Researcher: The target is a DUF3263 domain-containing protein from Rhodococcus, and the binder is a nanobody. Residues are numbered sequentially along each chain as shown.
Target sequence: MNAEERAMLELARIWAPYGGARPGDILVEFGISPAMFYARITRLLRTIAIRNMPLAERHLIQENAARYSVSPVSM
Starting nanobody, our first template: QVQLQESGGGVVGPGGSLRLACAFSGRFSRLLKMAWFRQTPGEERDFVAAISARNGGTSYGDFVEGRFTITRDNAKNTVNLQMNFLKPEDTADYYCAAVDRLNSYSYEMYWGQGTQVTVSS

Predicted structure:
């Protein structure tokens, strides 16, 4: 996991209890939309390298990501 | 040591207004955002408003519905929340927070002590 991916994940983690990372922070820090940000977070959560994350925290992040999911065709 | 201290809470009737202030001091590594959250007993903290330290951009929780305005006063090292058209549902402890980027891959959130807002029906 590279430095940008670590920063993205940490932003998602700190905001997880509070409805998710703010679109403005995502834009300023990474130059991408919230939908793109959370698509990349979802992919990162599938890797074995994040298996030490508490399950409740993972579920909160996944719940936040669902806010930006388009209709099921986008998966 | 980063310290945040809220003020301006109190009791107001429905439809009333309050102005909260958050004074901040200490040294941030790379301050990203100042924010307001609120909490009722037994519930999780809800996001209210945030302002970017870098460009002044603002964001609001959905329940705000245009009633609140976050501003920053750089001369006074304060972040303010103007709350208008207050409803009983806005009754909560209001917390100031700062989001600081500690290094290339980690962030920290600092919190104030809270100020009570009560909207009596």
């Amino acid at each position: 996991m590279n430095a940008e991916e670590r920063a993205m994940l940490e932003l998602a983690r700190i905001w997880a209890p509070y409805g998710g990372a703010r679109p403005g922070d995502i834009l300023v820090e990474f130059g991408i939309s919230p939908a793109m940000f959370y698509a990349r977070i979802t992919r990162l959560l599938r890797t074995i390298a994040i298996r030490n994350m508490p399950l409740a925290e993972r579920h909160l992040i996944q719940e936040n990501a669902a806010r930006y999911s388009v209709s099921p065709v986008s998966m | 040591q980063v310290q945040l201290q809220e003020s301006g809470g109190g009791v107001v009737g429905p439809g009333g207004s309050l102005r909260l202030a958050c004074a901040f001091s200490g040294r941030f590594s790379r301050l990203l955002k100042m924010a307001w959250f609120r909490q009722t007993p037994g519930e999780e903290r809800d996001f209210v408003a945030a302002i970017s330290a870098r460009n002044g951009g603002t964001s609001y929780g959905d329940f705000v519905e245009g009633r609140f305005t976050i501003t920053r006063d750089n001369a006074k090292n304060t972040v303010n929340l103007q709350m208008n058209f207050l409803k009983p549902e806005d009754t909560a402890d209001y917390y100031c927070a700062a989001v600081d980027r500690l290094n290339s891959y980690s962030y920290e959130m600092y919190w104030g002590q809270g100020t009570q807002v009560t909207v009596s029906s």
Structures and outcomes alike are computed here: a prediction model's view of the interface, not an assay, settles each verdict. How does Y105T + Y107H, a double substitution in CDR3, change affinity for the target?

Modeller: Probably lowers it, and by a lot, so the template stays as it is. In the template, binder Y105 lies against the target's R6, and binder Y107 covers the target's A7, E10 and L11. The mutant's predicted pose is too uncertain to read new contacts from. A likely reason is that threonine and histidine offer less greasy, aromatic surface than two tyrosines, though the pair can't be separated.

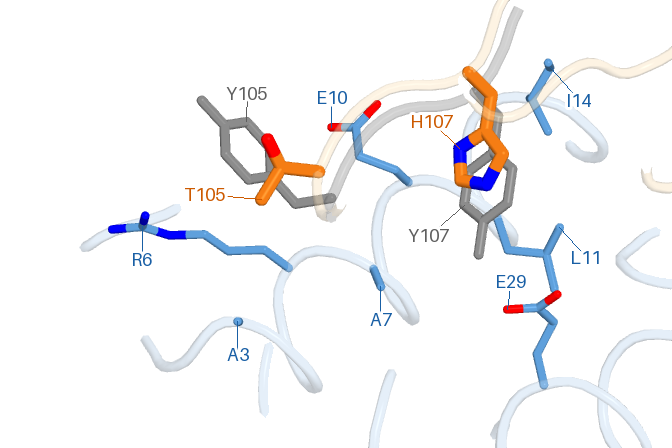
Y105T + Y107H, laid onto the earlier design's pose, near target residues A3, R6, A7, E10, L11, I14 and E29; old side chains are gray, new ones orange and target residues blue. In every panel, a dashed line is a polar contact in that particular model; some don't hold up in repeat predictions, and the text doesn't count them.

Researcher: What would you expect if S59Q + S106F + M109N were applied to the template and then tested against the target? That is one CDR2 position and two in CDR3.

Modeller: Expect much weaker binding, likely; the template is kept. Binder M109 sits on the target's I14 and W15, a greasy patch. S59 and S106 only graze the target, at R22 and E10 respectively. The model can't place the mutant reliably, so its contacts are unknown. Asparagine is polar and a poor match for I14 and W15, which may contribute, but three substitutions arrive together.

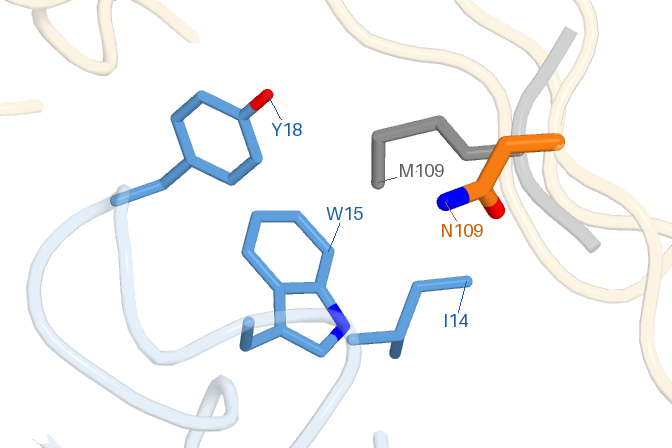
M109N, laid onto the earlier design's pose, near target residues I14, W15 and Y18.

Researcher: Is binding better after S104L + Y105L in CDR3, or not?

Modeller: Not. It's predicted to be worse, so the template doesn't change. Binder S104 has only slight contact with the target's A3 and A7, while Y105 rests on the target's R6. With both as leucine, the placement is no longer trustworthy. Leucine lacks tyrosine's ring and hydroxyl, which may suit charged R6 less well, but S104L could matter just as much.

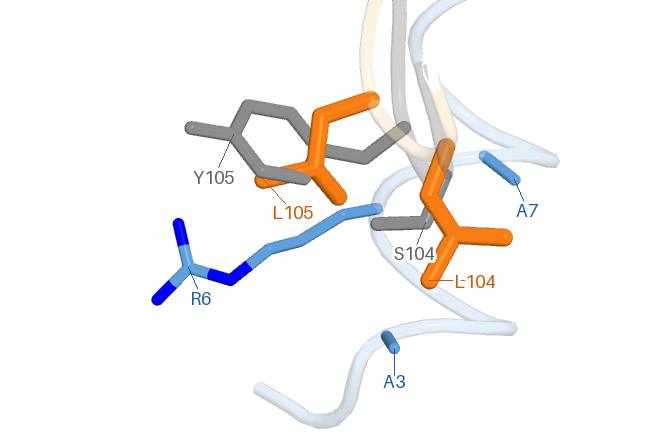
S104L + Y105L near target residues A3, R6 and A7.

Researcher: Is binding gained or reduced with L32F + Y105G + Y107F, one substitution in CDR1 and two in CDR3?

Modeller: Neither; it's predicted to be about the same, and the template stays. Binder F32 reaches the target's L11 and D25 as well as E29, which L32 already touched. F107 swaps contact with the target's A7 for I14 and keeps E10 and L11. Against that, G105 has no side chain to lay on R6, K33 loses R22, and M109 loses W15. Gains and losses plausibly cancel.

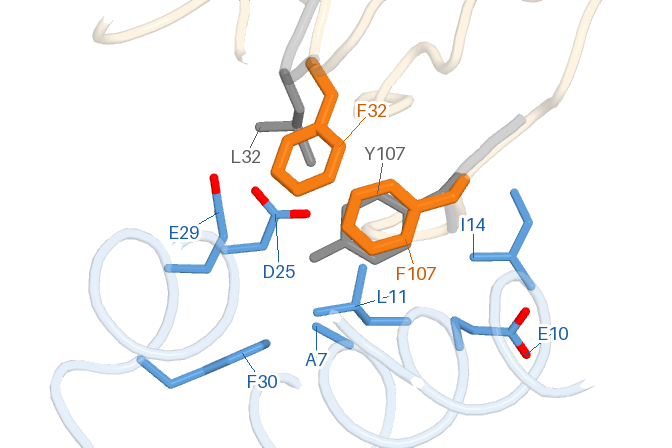
L32F and Y107F near target residues A7, E10, L11, I14, D25, E29 and F30.

Researcher: If you can, please tell me: with the K33S + R54N + Y107F variant, does the binder become less sticky toward the target? These sit in CDR1, CDR2 and CDR3.

Modeller: No, it becomes far stickier by prediction, and this mutant is the new template. On paper it gives up two salt bridges, K33 to the target's D25 and R54 to the target's E29. S33 instead hydrogen-bonds to D25, and N54 still touches V28. F107 keeps all of Y107's contacts and adds the target's I14. Elsewhere, binder A50 now meets R22 and M109 meets Y18. Phenylalanine is well suited to a greasy neighbour like I14, but the contacts don't show which substitution drives so large a gain.

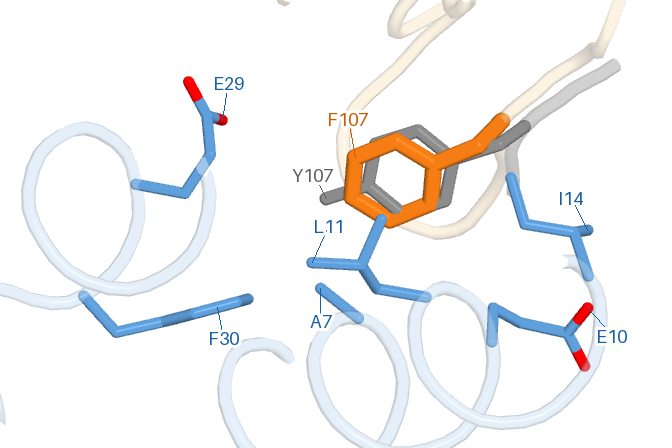
Y107F near target residues A7, E10, L11, I14, E29 and F30.

Researcher: From that template, how does R30N + E108V + M109R change affinity for the target? R30 is in CDR1, the others in CDR3.

Modeller: Probably lowers it, so the template holds. Binder R30 forms a salt bridge with the target's E29, and N30 has no steady contact at all. Position 108 has none before or after. M109 sits on the target's W15 and Y18, whereas R109 forms a salt bridge with E29. The whole binder also settles into a different pose, so a residue-by-residue comparison is loose. One plausible cost is the loss of M109's greasy contact with the aromatic pair.

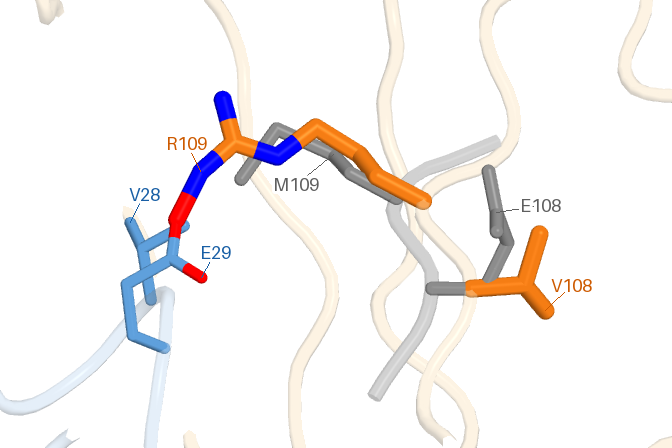
E108V + M109R near target residues V28 and E29, with the old binder laid onto the new pose.

Researcher: What would you expect if V99M + Y105E, both in CDR3, were applied to the template and then tested against the target?

Modeller: Expect stronger binding, probably; the mutant becomes the template. Binder V99 touches the target's W15, while the longer M99 reaches L11 and I14. E105 stays against the target's A3 and R6, as Y105 did, and adds a salt bridge to R6. M109 loses Y18. Opposite charges at 105 and R6 offer a sensible reason, but M99 may share the credit.

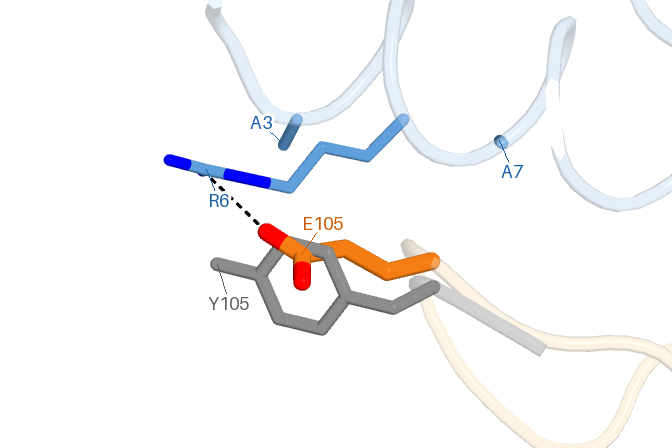
Y105E near target residues A3, R6 and A7.

Researcher: Is binding better after A50N in CDR2 + E108W in CDR3, or not?

Modeller: Better, yes, according to the prediction, and both substitutions are carried forward in the template. Directly, little changes: N50 lies on the target's R22 just as A50 did, and W108 only brushes I14, as E108 did. The new contacts come from neighbours, with binder L32 reaching the target's V28 and F107 reaching E29 and F30. The contacts don't say which substitution brings this about.

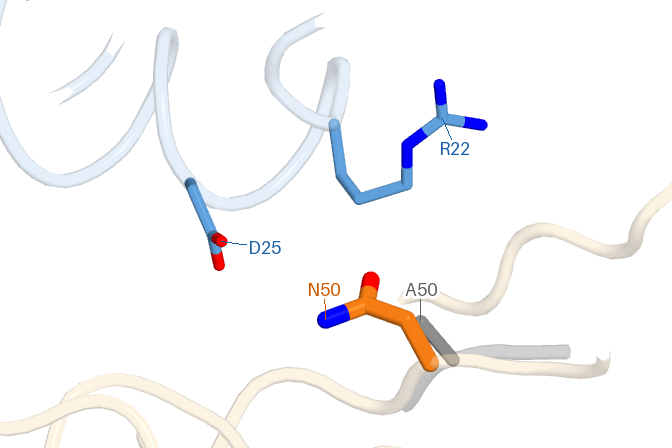
A50N near target residues R22 and D25.

Researcher: Is binding gained or reduced with S59R in CDR2 + M99Q in CDR3?

Modeller: Reduced, and heavily, by prediction; the template is unchanged. Binder M99 is now in contact with the target's L11, I14 and W15, while S59 only skims R22 and P23. The mutant has no dependable pose. Glutamine is polar where the neighbours are greasy, and R59 would bring positive charge near the target's own R22; either could hurt.

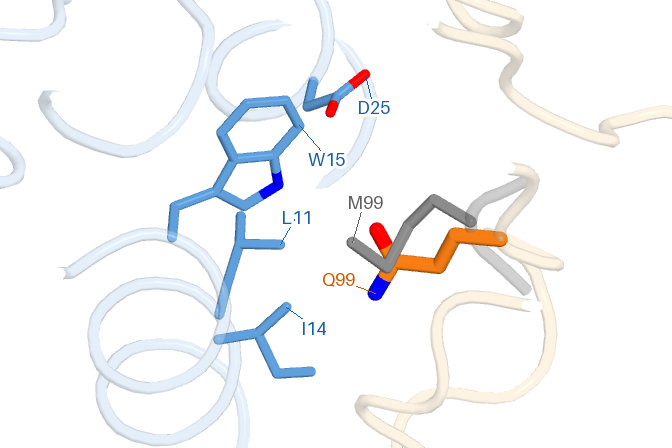
M99Q, laid onto the earlier design's pose, near target residues L11, I14, W15 and D25.

Researcher: If you can, please tell me: with the S33T + R101N variant, does the binder become less sticky toward the target? One is in CDR1, the other in CDR3.

Modeller: Yes, far less sticky, the model predicts, so the template remains. Binder S33 hydrogen-bonds to the target's D25, and R101 holds a salt bridge with the target's E29. The mutant can't be positioned with any certainty. Asparagine is uncharged and can't replace that salt bridge, which is the likelier problem, though threonine's extra bulk isn't ruled out.

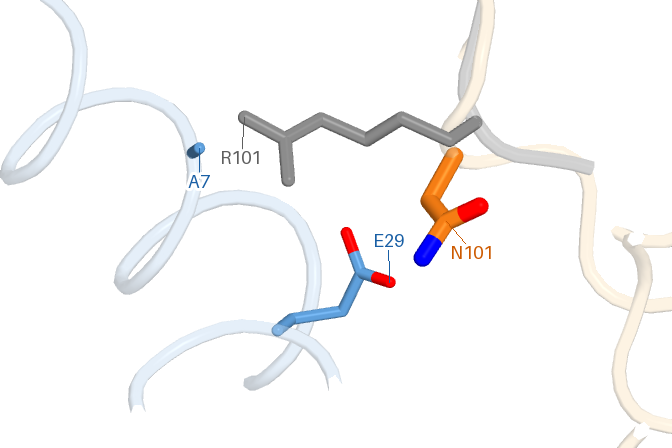
R101N, laid onto the earlier design's pose, near target residues A7 and E29.

Researcher: How does N50S + S52A, two neighbouring CDR2 substitutions, change affinity for the target?

Modeller: Probably lowers it; the template keeps N50 and S52. Binder N50 lies on the target's R22, and S50 is left with only a light touch there. S52 has a faint contact with V28, which A52 loses. Binder L32 also lets go of V28. Serine's smaller side chain probably covers R22 less well, but the two changes aren't tested apart.

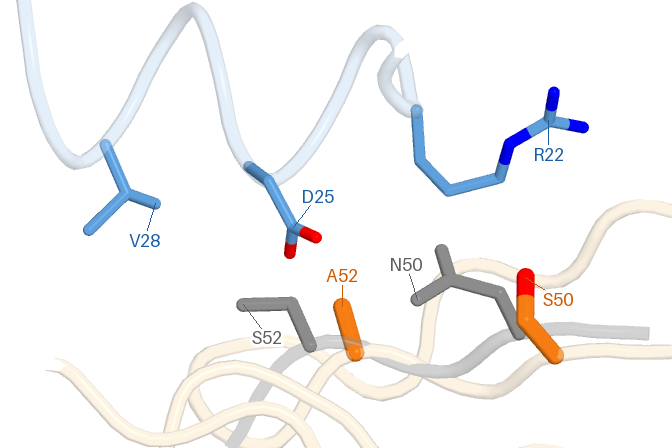
N50S + S52A near target residues R22, D25 and V28.

Researcher: What would you expect if R101Y + F107N, both in CDR3, were applied to the template and then tested against the target?

Modeller: Expect much weaker binding, likely, and no change of template. Binder R101 pairs with the target's E29, and F107 spans A7, E10, L11, E29 and F30. No reliable pose comes back for the mutant. It trades away a positive charge facing E29 and a large greasy ring, and either loss could plausibly be costly.

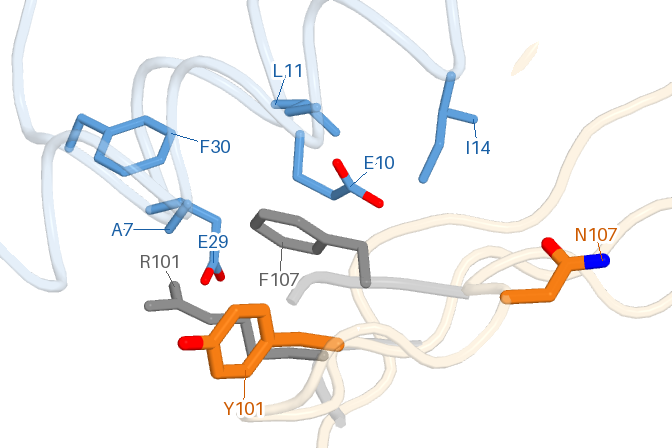
R101Y + F107N, laid onto the earlier design's pose, near target residues A7, E10, L11, I14, E29 and F30.

Researcher: Is binding better after L32F + S33Y in CDR1, or not?

Modeller: Not. It's predicted to be far worse, and the template stands. Binder L32 touches the target's D25, V28 and E29, and S33 hydrogen-bonds to D25. The mutant's placement is unclear. Tyrosine is much larger than serine and may not fit where S33 sits; L32F can't be judged from this pair.

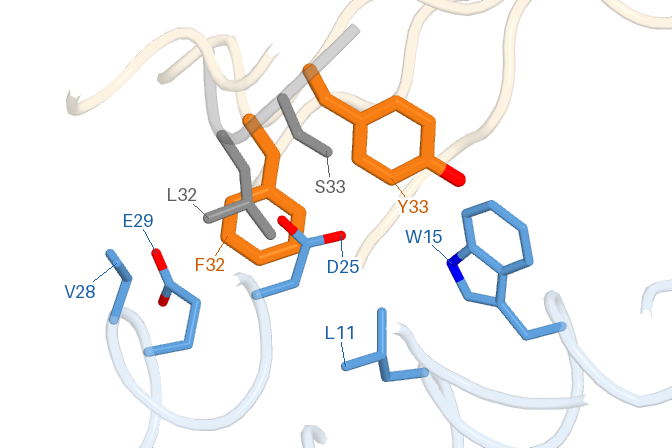
L32F + S33Y near target residues L11, W15, D25, V28 and E29.

Researcher: Is binding gained or reduced with L32I + S33Y + R101I, two substitutions in CDR1 and one in CDR3?

Modeller: Reduced, by a large predicted margin, so the template persists. The same CDR1 contacts are at stake, to the target's D25, V28 and E29, along with R101's salt bridge to E29. Again the model commits to no pose. Isoleucine has no charge to offer E29, a probable handicap, but S33Y is present too and L32I can't be excluded.

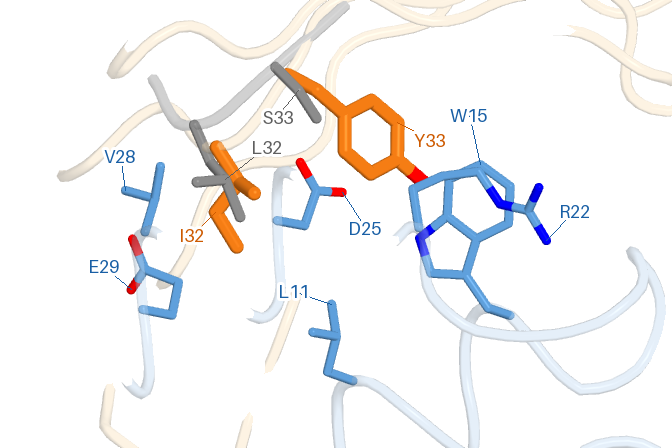
L32I + S33Y, laid onto the earlier design's pose, near target residues L11, W15, R22, D25, V28 and E29.

Researcher: If you can, please tell me: with the S33Y + M99W + M109I variant, does the binder become less sticky toward the target? S33 is in CDR1, the methionines in CDR3.

Modeller: Yes, much less sticky by prediction; the template is retained. Here the new contacts are visible, but in a different pose. Y33 leaves the target's D25 for L11, I14 and W15. W99 lies against I14, W15 and Y18, giving up L11. I109 merely grazes Y18, where M109 covered I14 and W15. Two bulky aromatics probably force the binder to shift, though M109I may add to the damage.

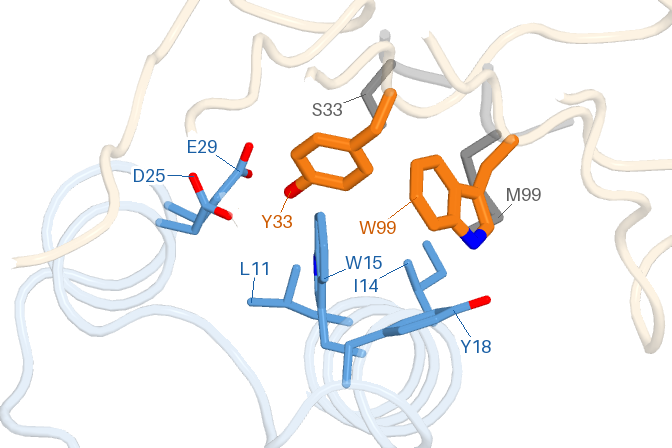
S33Y + M99W near target residues L11, I14, W15, Y18, D25 and E29, with the old binder laid onto the new pose.

Researcher: How does N54D in CDR2 + S106H in CDR3 change affinity for the target?

Modeller: Probably lowers it, and strongly, so the template carries on. Binder N54 touches the target's V28, and S106 makes only slight contact with E10. The mutant's pose is unresolved. Aspartate brings negative charge to a region that includes the target's acidic E29, a possible source of repulsion, but S106H could equally be at fault.

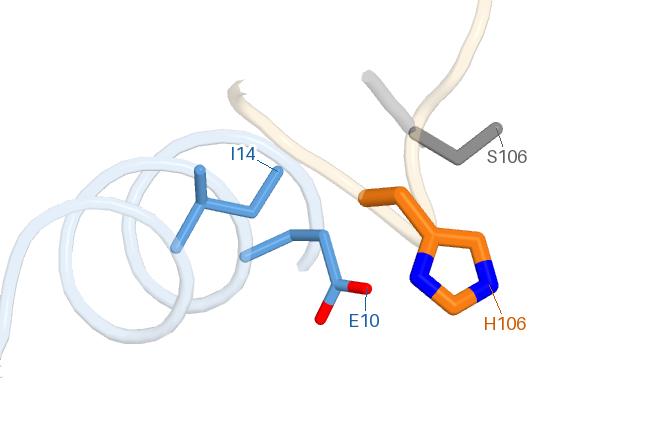
S106H, laid onto the earlier design's pose, near target residues E10 and I14.

Researcher: What would you expect if L32F in CDR1 + E105Y in CDR3 were applied to the template and then tested against the target?

Modeller: Expect stronger binding, probably; this mutant replaces the template. Binder F32 keeps the target's D25 and E29 but drops V28. Y105 covers A3 and R6, just as E105 does in the template, where its salt bridge to R6 no longer appears. Elsewhere, N50 gains a hydrogen bond to D25, and S52 meets G24 and hydrogen-bonds to D25's backbone. N54 loses V28, and M99 loses L11 and W15. The added polar contacts around D25 plausibly outweigh those losses, but neither substitution can claim them alone.

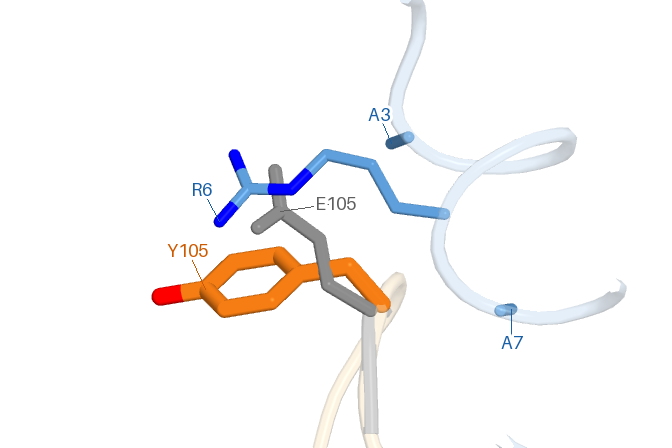
E105Y near target residues A3, R6 and A7.

Researcher: Which design finishes as the best, and how does it compare with the start?

Modeller: That last mutant, predicted to bind far better than the starting nanobody. It carries L32F, K33S, A50N, R54N, V99M, Y107F and E108W, while position 105 is back to its original tyrosine.
Final design: QVQLQESGGGVVGPGGSLRLACAFSGRFSRLFSMAWFRQTPGEERDFVANISANNGGTSYGDFVEGRFTITRDNAKNTVNLQMNFLKPEDTADYYCAAMDRLNSYSFWMYWGQGTQVTVSS

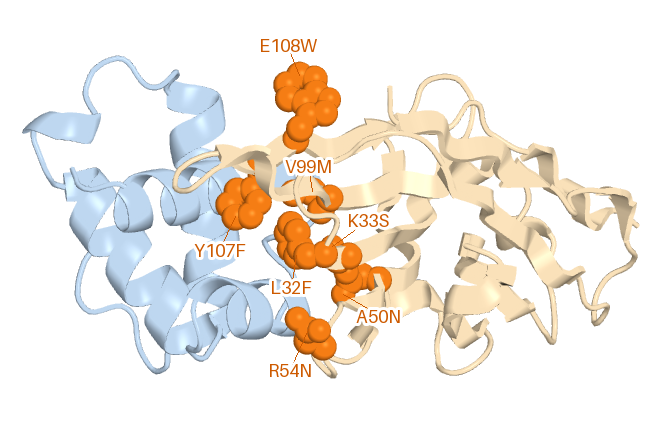
The whole final complex, with the target in pale blue, the binder in pale orange and the side chains that differ from the start as orange spheres.

Researcher: So what does this target want from a binder?

Modeller: The predictions favor greasy side chains over the target's A7, L11, I14 and W15. At 107, phenylalanine serves well, while histidine and asparagine appear only in losing mutants. At 109, methionine outlasts asparagine, arginine and isoleucine. At 99, methionine arrives in a winning pair, and glutamine and tryptophan both sit in losing sets. The framework residues F37, F47 and W111 also cover W15, Y18 and R22, but they are never varied.

The acidic residues D25 and E29 want a suitable partner. Keep arginine at 101, since asparagine, tyrosine and isoleucine all coincide with large predicted losses. Arginine at 30 also pairs with E29, and its one replacement loses. At 33, favor small serine; threonine and especially tyrosine look risky. N50 and S52 support the same area, and swapping both out together costs binding.

Position 105, over A3 and R6, is more forgiving: tyrosine and glutamate each feature in gains and glycine in a draw, though threonine and leucine accompany losses. Phenylalanine at 32 is acceptable with S33 or K33 beside it, but fails alongside S33Y. Avoid aspartate at 54, and be wary of larger side chains at 59, 104 and 106. W108 comes with a gain its own contacts don't explain.

Since every mutant combines substitutions, these are leanings about positions, not proven individual effects.